# Designing a minibinder against a thioredoxin domain-containing protein, trial by trial

The target is a thioredoxin domain-containing protein from Psychrobacter sp.; the sequence may be one domain of it.

Target sequence: MSEQNFHLVCPHCQATNRVPAERLSAAPNCGKCSQPLLTGKPHELNAQTVNKVIKKNEVLTIVDFWASWCQPCLMMAPEFKTAAGQLPHVVFAKVQSDKYEQAAAP

Starting binder, 70 residues: MKFEIEEKKLEGYTEKILVIREEGLFIYFVYNPDDKVLFVHFNPSSPFKEENREFAREFVLVIVEYALSQ

Predicted starting complex, target first:
Amino acid sequence: MSEQNFHLVCPHCQATNRVPAERLSAAPNCGKCSQPLLTGKPHELNAQTVNKVIKKNEVLTIVDFWASWCQPCLMMAPEFKTAAGQLPHVVFAKVQSDKYEQAAAP
Amino acid sequence: MKFEIEEKKLEGYTEKILVIREEGLFIYFVYNPDDKVLFVHFNPSSPFKEENREFAREFVLVIVEYALSQ
């Protein structure tokens, strides 16, 4: 009968992987680049890769938008990382939003 | 628990806001069940205090449990 599979975007090479539900806790590796899909740590993404994750991921994904000038964001980072280690079946990601401010300068 | 969570219904989604009254600290999350994605935003104008650290981690755990129950 059908077995549940989840699509996961590799945070390293952006390949979309299909992972059986029973393998999610077994440290699945990307089929393209062989790096881990789930690391228990927040994955750093940019604007383009976060959009792919939003559209393709089928595992609960939490995204922390932060900026280097945002003191509460900086103080939260260790706690976000700790939470990621406690919830290895949830994808944690972070996006540095202040890089957007520099896109207007050549 | 020293924080409150308020709910706002917006067009097509639900917003949950953490409010810590005495600190004025606001943490926002937005959950869209169609995408299975939670966005977390911190109010950059909020003052940081050591006691807020533990609340922030508990907040992340609470919103993840909420999303998983949907």

Structures and binding outcomes here are all computed predictions; nothing has been measured.

## Trial 1: K36L/N43F

Both substitutions are in the binder. Lys36, on strand 4, pairs through its backbone with the target's Thr61. Asn43, on the same strand, makes only slight contact with the target's Pro72. K36L swaps a charged side chain for a greasy one, and N43F swaps a small polar one for a large aromatic.

The pair is predicted to bind more weakly, so the starting design remains the incumbent. The new complex is not placed confidently enough to read contacts from, and the two effects can't be separated. One possible reason is that two added hydrophobic side chains suit the edge of this interface poorly.

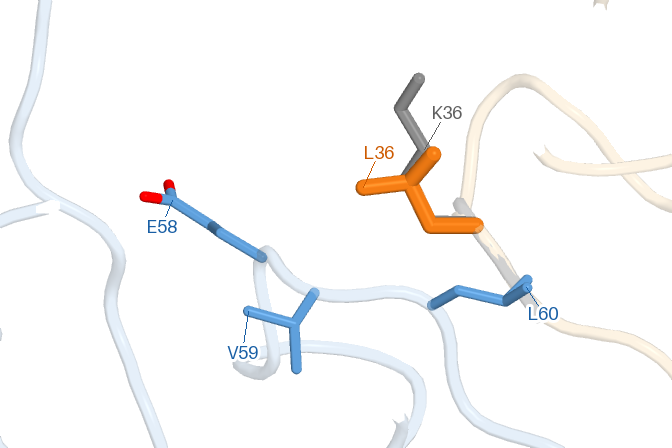
Close-up of K36L near the target's Glu58, Val59 and Leu60, with the old side chain in gray, the new one in orange and the target in blue. These views use one predicted model apiece and draw its polar contacts as dashes; the text follows the consensus of the predictions, so the two can differ.

## Trial 2: L38V/V40I

Binder residues Leu38 and Val40 are neighbors on strand 4. Leu38 has backbone hydrogen bonds with the target's Thr61 and Val63 and rests against Ile62. Val40 also touches Ile62 and has backbone hydrogen bonds with Val63 and Phe65. L38V trims one side chain; V40I enlarges the other.

Predicted binding is essentially unchanged, and the incumbent stays. Val38 keeps every contact of Leu38, while Ile40 adds the target's Met76. Elsewhere, binder Phe42 gains Pro72 and Glu50 gains Met75. All four side chains are hydrophobic, which probably explains why so little changes.

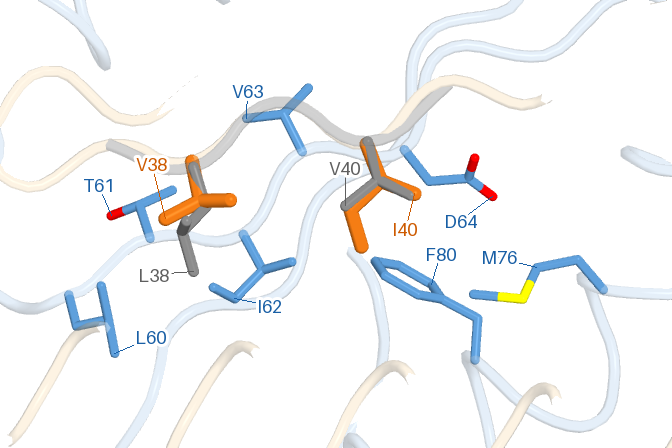
Close-up of L38V and V40I, with target residues Leu60 to Asp64, Met76 and Phe80.

## Trial 3: K36Q/R57H/I63V

Lys36 has the backbone pairing with Thr61 described above. Binder Arg57, on helix 1, forms a salt bridge with the target's Glu79 and also lies against Thr82. Ile63, on the same helix, makes only marginal contact with the target's Ile62.

The triple scores below the incumbent, which is kept. Its pose is too uncertain to show what replaced the old contacts. A plausible contributor is R57H, since histidine is a less dependable positive charge opposite Glu79, but no single substitution can be blamed.

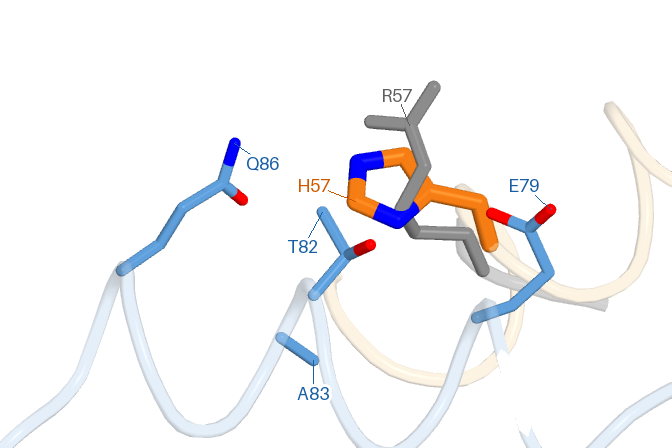
Close-up of R57H, with the target's Glu79, Thr82, Ala83 and Gln86.

## Trial 4: L38A/R53W

Leu38 is the strand 4 residue that covers the target's Ile62. Binder Arg53, on helix 1, forms a salt bridge with Glu79, the same target residue that Arg57 engages. L38A removes most of a hydrophobic side chain, and R53W exchanges a positive charge for a bulky aromatic.

This pair is predicted to impair binding, and the incumbent is unchanged. No reliable contacts can be read for either new residue. The losses of hydrophobic surface at 38 and of charge at 53 may both matter; the trial doesn't divide them.

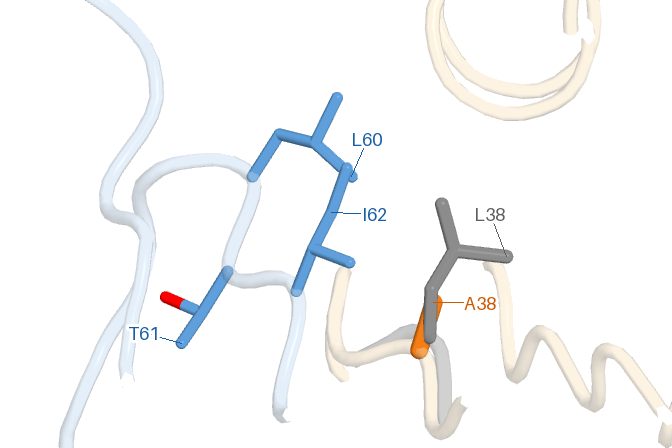
Close-up of L38A, with the target's Leu60, Thr61 and Ile62.

## Trial 5: V37A/F42Y

Binder Val37 and Phe42 are both on strand 4. Val37 sits against the target's Ile54, and Phe42 against Met76. V37A shortens a side chain, while F42Y keeps the aromatic ring and adds a hydroxyl.

The modelled interface improves, and V37A/F42Y becomes the new incumbent. Ala37 still touches Ile54. Tyr42 hydrogen-bonds to the target's Asp64 and now also meets Phe65, Cys70, Pro72 and Cys73 besides Met76. Binder Asp35 gains a salt bridge with Lys55, though a few helix 1 contacts disappear. The likeliest reason is that tyrosine offers both an aromatic face and a polar group near Asp64, although V37A came with it.

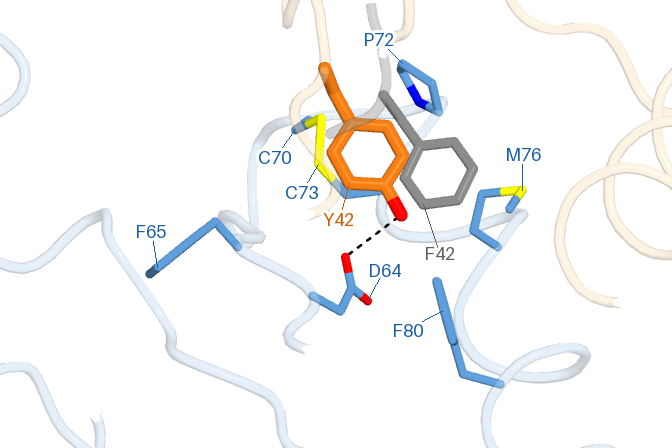
Close-up of F42Y, with the target's Asp64, Phe65, Cys70, Pro72, Cys73, Met76 and Phe80.

## Trial 6: D35N/L38H

Binder Asp35, in the loop before strand 4, touches the target's Ile54 and forms the salt bridge with Lys55. Leu38 still covers Ile62 and pairs with the target strand. D35N removes a negative charge; L38H puts a polar ring in place of a hydrophobic side chain.

The double scores far below the incumbent, which stands. The model gives no trustworthy placement for Asn35 or His38. Losing the charge opposite Lys55 and the greasy cover over Ile62 would both be expected to hurt, in unknown proportion.

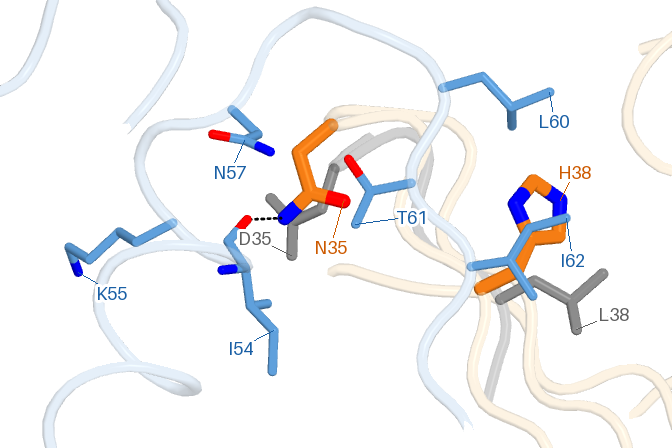
Close-up of D35N and L38H, with the target's Ile54, Lys55, Asn57, Leu60, Thr61 and Ile62.

## Trial 7: L38R/Y42R

Leu38 is again the hydrophobic strand residue over Ile62. Tyr42 is the residue that hydrogen-bonds to Asp64 and lies among Phe65, Cys70, Pro72, Cys73 and Met76 of the target. Both become arginine, which is long and positively charged.

Predicted binding weakens greatly, and the incumbent is retained. Neither arginine has a pose firm enough to interpret. The probable reason is that charged side chains are a poor replacement for hydrophobic and aromatic ones in a largely nonpolar setting, even with Asp64 nearby.

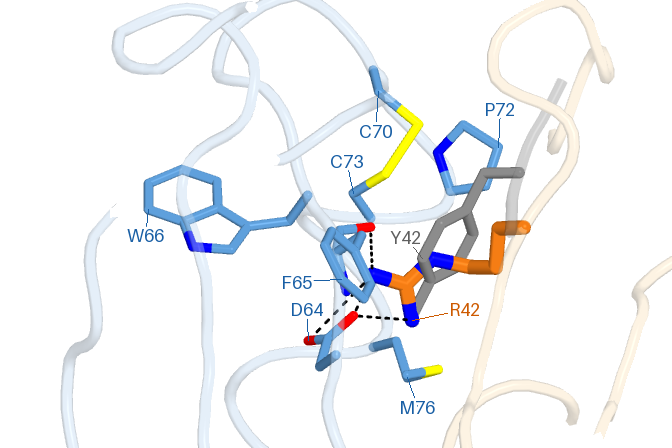
Close-up of Y42R, with the target's Asp64, Phe65, Trp66, Cys70, Pro72, Cys73 and Met76.

## Trial 8: A56I/L61I

Both binder residues are on helix 1. Ala56 touches the target's Met76, while Leu61 has no lasting contact in the incumbent. A56I adds hydrophobic bulk, and L61I changes the shape of a side chain without changing its size.

The pair is predicted to bind more tightly and becomes the incumbent. Ile56 keeps Met76, and Ile61 now reaches Ala83, Gln86 and Leu87. Binder Phe26 also gains Pro72 and Tyr31 gains Leu60, while Val40 loses its backbone bond with Phe65. More hydrophobic contact along the helix is a reasonable explanation, shared between the two substitutions.

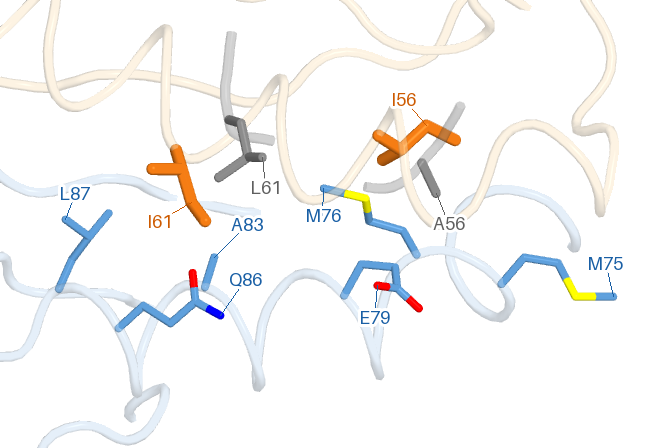
Close-up of A56I and L61I, with the target's Met75, Met76, Glu79, Ala83, Gln86 and Leu87.

## Trial 9: F26G/D35V/V60F

Binder Phe26, in a loop, lies against the target's Pro72. Asp35 holds Ile54 and the salt bridge with Lys55. Val60, on helix 1, touches Ala83. The substitutions remove a side chain, replace a charge with a hydrophobic group and enlarge a helix residue, respectively.

The modelled interface deteriorates, so the incumbent carries on. Phe60 reaches Ile62, Phe80, Ala83 and Phe92, but Gly26 loses Pro72 and Val35 keeps only Ile54. The gains at 60 evidently don't make up for the rest, perhaps because an aromatic contact and a salt bridge vanish together.

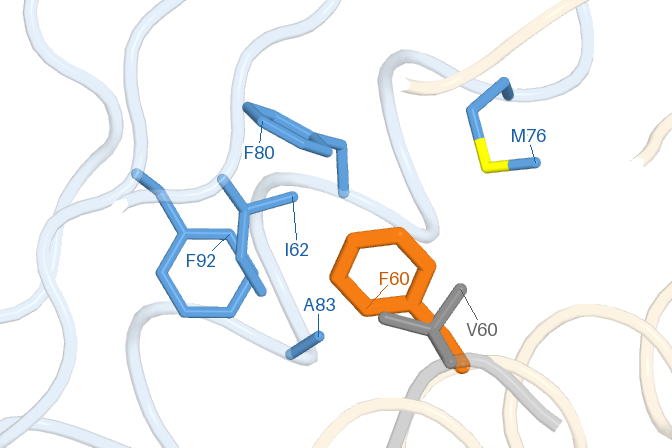
Close-up of V60F, with the target's Ile62, Met76, Phe80, Ala83 and Phe92.

## Trial 10: P44L/F48Y/R53L

Pro44 and Phe48 are in the binder loop that leads into helix 1. Pro44 has no stable contact, and Phe48 touches the target's Met75. Arg53, on the helix, forms a salt bridge with Glu79, and its side chain hydrogen-bonds to the backbone of Met75.

This triple scores above the incumbent and replaces it. Leu44 now meets Pro72, and Tyr48 spans Gln71, Pro72 and Met75. Leu53 gives up the salt bridge but still touches Met75 and Glu79. Wider contact around Pro72 and Met75 may outweigh the lost charge pair, with Arg57 still available to Glu79; the trial can't rank the three.

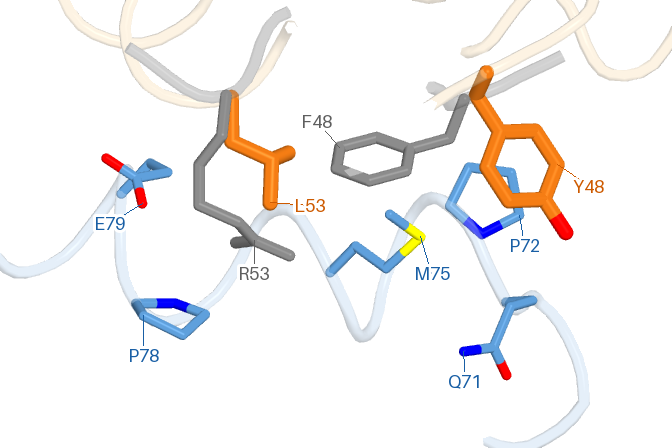
Close-up of F48Y and R53L, with the target's Gln71, Pro72, Met75, Pro78 and Glu79.

## Trial 11: D35N/E51I/E54R

Asp35 again provides the salt bridge with Lys55. Glu51 and Glu54 are on binder helix 1: the first has no settled contact, and the second only grazes the target's Glu79.

The combination is predicted to weaken binding, and the incumbent holds. Asn35 keeps Ile54 but not the salt bridge. Neither Ile51 nor Arg54 finds a stable partner, and Tyr48 loses Gln71. The missing charge pair at Lys55 is the clearest candidate, though not an isolated one.

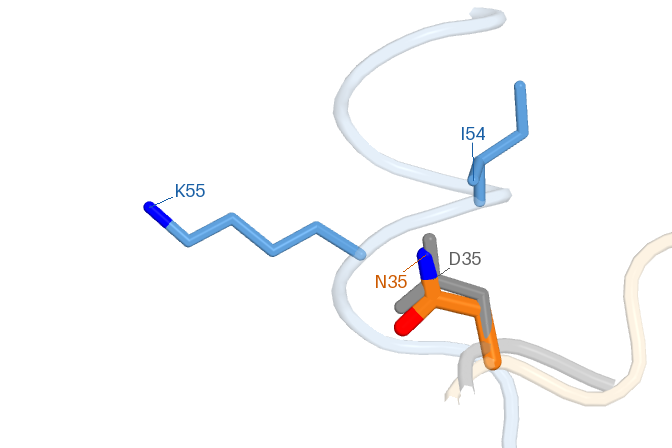
Close-up of D35N, with the target's Ile54 and Lys55.

## Trial 12: V40I/L53R

Val40 now touches the target's Ile62 and Asp64 and keeps its backbone bond with Val63. Leu53 lies against Met75 and Glu79. V40I adds bulk, and L53R returns position 53 to its original arginine.

The pair scores below the incumbent, which remains in place. Ile40 gains Met76 and Phe80, yet Arg53 retains only Met75 and doesn't recover its salt bridge with Glu79. A charged side chain without its partner may be the cost here, but V40I could contribute too.

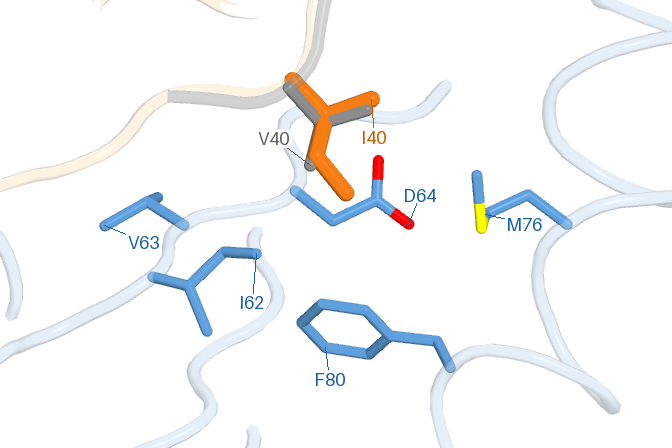
Close-up of V40I, with the target's Ile62, Val63, Asp64, Met76 and Phe80.

## Trial 13: V40I/I56L

V40I appears again, this time with a change on helix 1. Ile56 touches the target's Met76, and I56L keeps the same size and greasiness in a different shape.

Predicted binding falls sharply, and the incumbent is kept. Ile40 adds Phe80, and Leu56 touches Met75 as well as Met76. Against that, binder Ile27 loses Met76, Tyr31 loses Leu60 and Leu53 loses Glu79. The contacts don't account for so large a drop; side-chain shape may matter in this packed region.

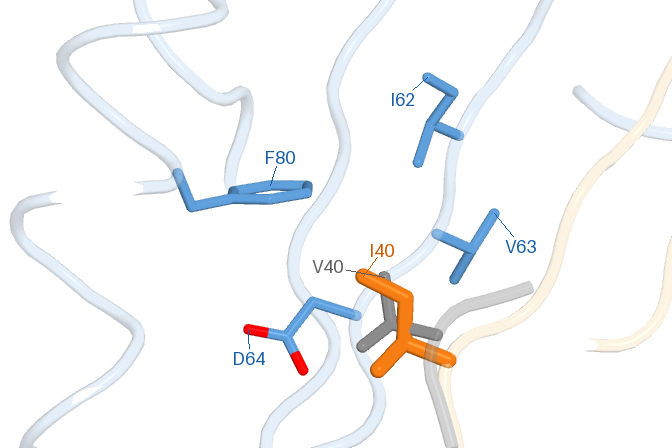
Close-up of V40I, with the target's Ile62, Val63, Asp64 and Phe80.

## Trial 14: K9P/I27V/Y48N

Lys9 is in a binder loop without steady target contact. Ile27, on strand 3, touches Met76. Tyr48 covers the target's Gln71, Pro72 and Met75.

The triple is predicted to impair binding, leaving the incumbent as it was. Asn48 loses all three of Tyr48's partners, and Val27 has only a faint hold on Met76. Replacing an aromatic ring with a small polar group is the likely main loss, though K9P and I27V are not excluded.

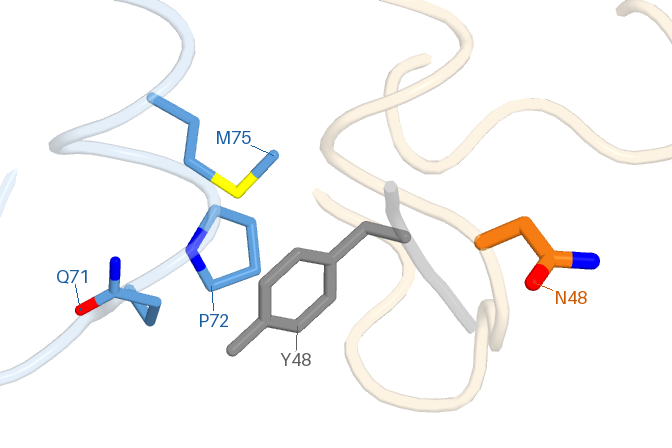
Close-up of Y48N, with the target's Gln71, Pro72 and Met75.

## Trial 15: K8R/P47I/Y48N

Y48N returns with different companions. Lys8, on strand 1, and Pro47, in the loop beside Tyr48, have no firm target contacts of their own.

The modelled interface again deteriorates, and the incumbent survives. Asn48 retains just a weak touch on Met75, Arg8 and Ile47 stay off the target, and Leu53 loses Glu79. The result fits the idea that position 48 needs an aromatic side chain, but P47I might also disturb the loop.

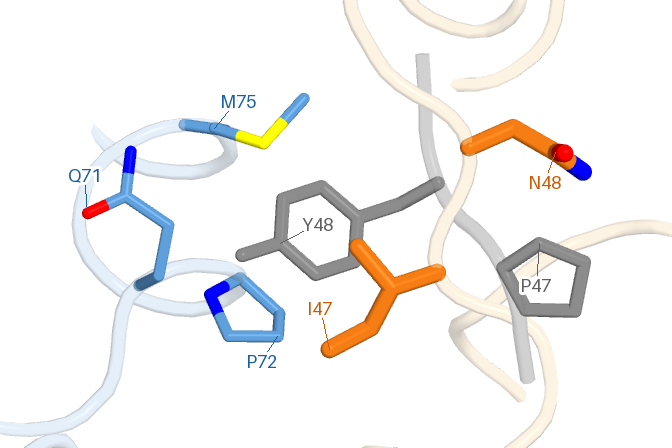
Close-up of P47I and Y48N, with the target's Gln71, Pro72 and Met75.

## Trial 16: K9P/P47I

These two loop substitutions now appear together, with Tyr48 left intact. Neither Lys9 nor Pro47 makes lasting contact with the target.

The double scores below the incumbent, so nothing is carried forward. Pro9 and Ile47 make no firm contacts either, while Tyr31 loses Leu60 and Leu53 loses Glu79. The effect must be indirect; changes to the binder's own loops are one possibility, since proline restricts a backbone and isoleucine doesn't.

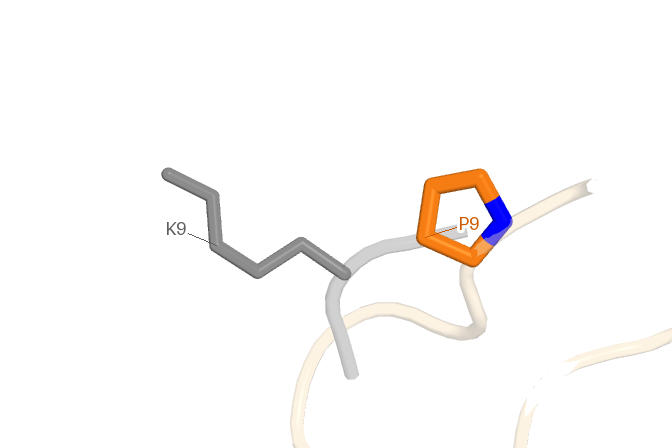
The old binder laid onto the new pose around K9P, where no target residue is close enough to be drawn.

## Trial 17: A37S/Y48Q/E54N

Ala37, on strand 4, touches Ile54. Tyr48 has its three partners in the target, and Glu54 only grazes Glu79. All three replacements are polar and uncharged.

This set is predicted to bind more weakly, and the incumbent stays. Gln48 keeps Pro72 and Met75 but loses Gln71; Ser37 has only light contact with Ile54 and Thr61, and Asn54 has none that lasts. Polar groups probably serve the hydrophobic spots less well, with the share of each unknown.

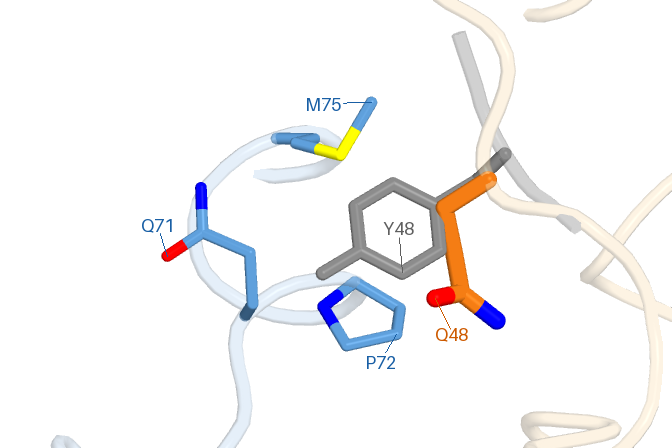
Close-up of Y48Q, with the target's Gln71, Pro72 and Met75.

## Trial 18: D35N/V40I/Y48P

Three familiar binder positions change at once: Asp35 with its salt bridge to Lys55, Val40 beside Ile62 and Asp64, and Tyr48 over Gln71, Pro72 and Met75.

Predicted binding is poorer, and the incumbent is not displaced. Asn35 loses the salt bridge, Pro48 loses Gln71, and Ile40 gains Phe80. The added hydrophobic contact seems not to repay the lost charge pair and aromatic ring.

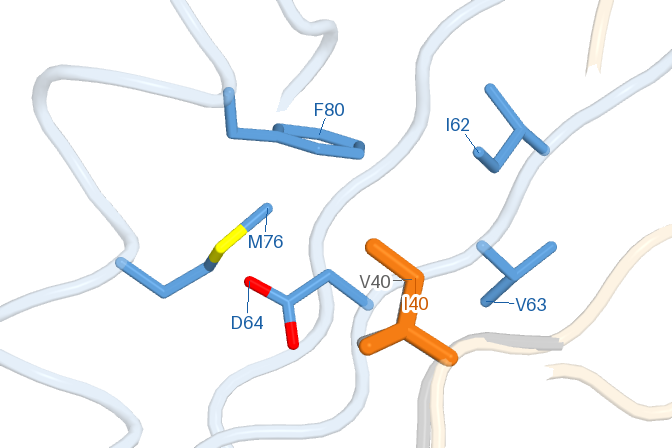
Close-up of V40I, with the target's Ile62, Val63, Asp64, Met76 and Phe80.

## Trial 19: I27R/V60L

Ile27, on strand 3, touches the target's Met76, and Val60, on helix 1, touches Ala83. I27R introduces a long positive charge; V60L adds a little hydrophobic bulk.

The pair is predicted to weaken binding severely, and the incumbent stands. Leu60 gains Met76 and Phe80, but Arg27 has no firm contact, and Phe26, Tyr31 and Leu53 each lose one. A charge in place of a hydrophobic side chain near Met76 is the likelier culprit, though the pair is not separated.

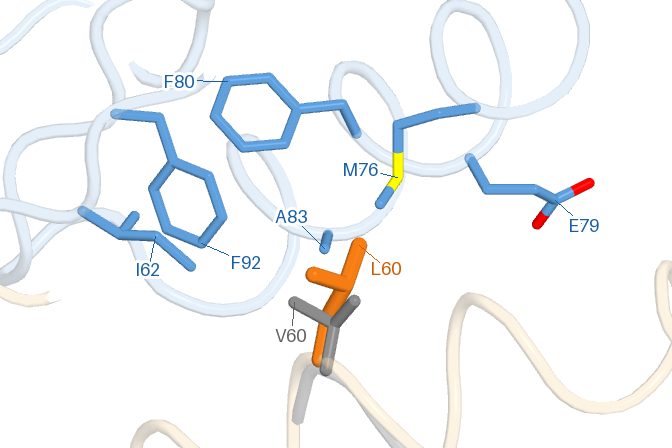
Close-up of V60L, with the target's Ile62, Met76, Glu79, Phe80, Ala83 and Phe92.

The overall best is therefore the design from trial 10, carrying V37A/F42Y/A56I/L61I/P44L/F48Y/R53L. It is predicted to bind far more tightly than the starting design.

Final binder: MKFEIEEKKLEGYTEKILVIREEGLFIYFVYNPDDKALFVHYNLSSPYKEENLEFIREFVIVIVEYALSQ

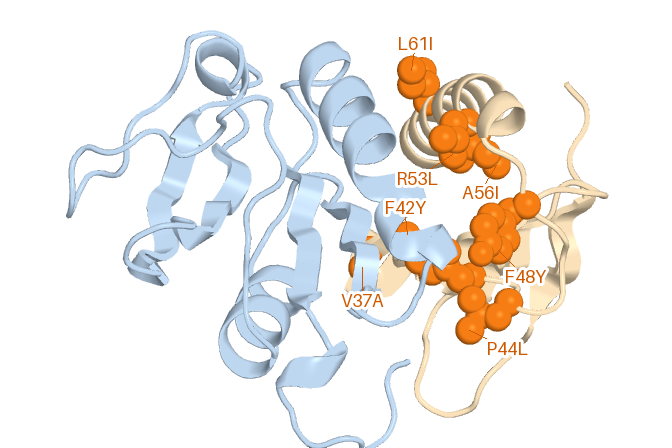
The whole final complex, with the target in pale blue, the binder in pale orange and the side chains that differ from the start as orange spheres.

## What this target wants from a binder

The predictions favor a binder strand that pairs with the target's Thr61 to Val63 and a helix that covers Met76, Ala83 and Leu87. On the strand, position 38 should stay hydrophobic: valine was tolerated, while alanine, histidine and arginine all appeared in losing trials. Position 40 already suits valine; isoleucine often gained contacts but never a better prediction. Position 42 favors tyrosine, which combines an aromatic ring with a hydrogen bond to Asp64.

Around Pro72 and Met75, an aromatic residue at 48 looks valuable, since asparagine, glutamine and proline there all came with losses. Leucine at 44 and 53 belongs to the winning combination, but neither was tested alone. On the helix, isoleucine at 56 and 61 is favored as a pair.

Charge is best kept where it has a partner: Asp35 with Lys55, and Arg57 with Glu79. Avoid charged side chains at 27, 38 and 42, and treat loop positions 9 and 47 with care even though they don't touch the target. Almost all of these lessons come from combined substitutions, so each is a lead for single-substitution tests, and extra contacts alone are no guarantee of a better prediction.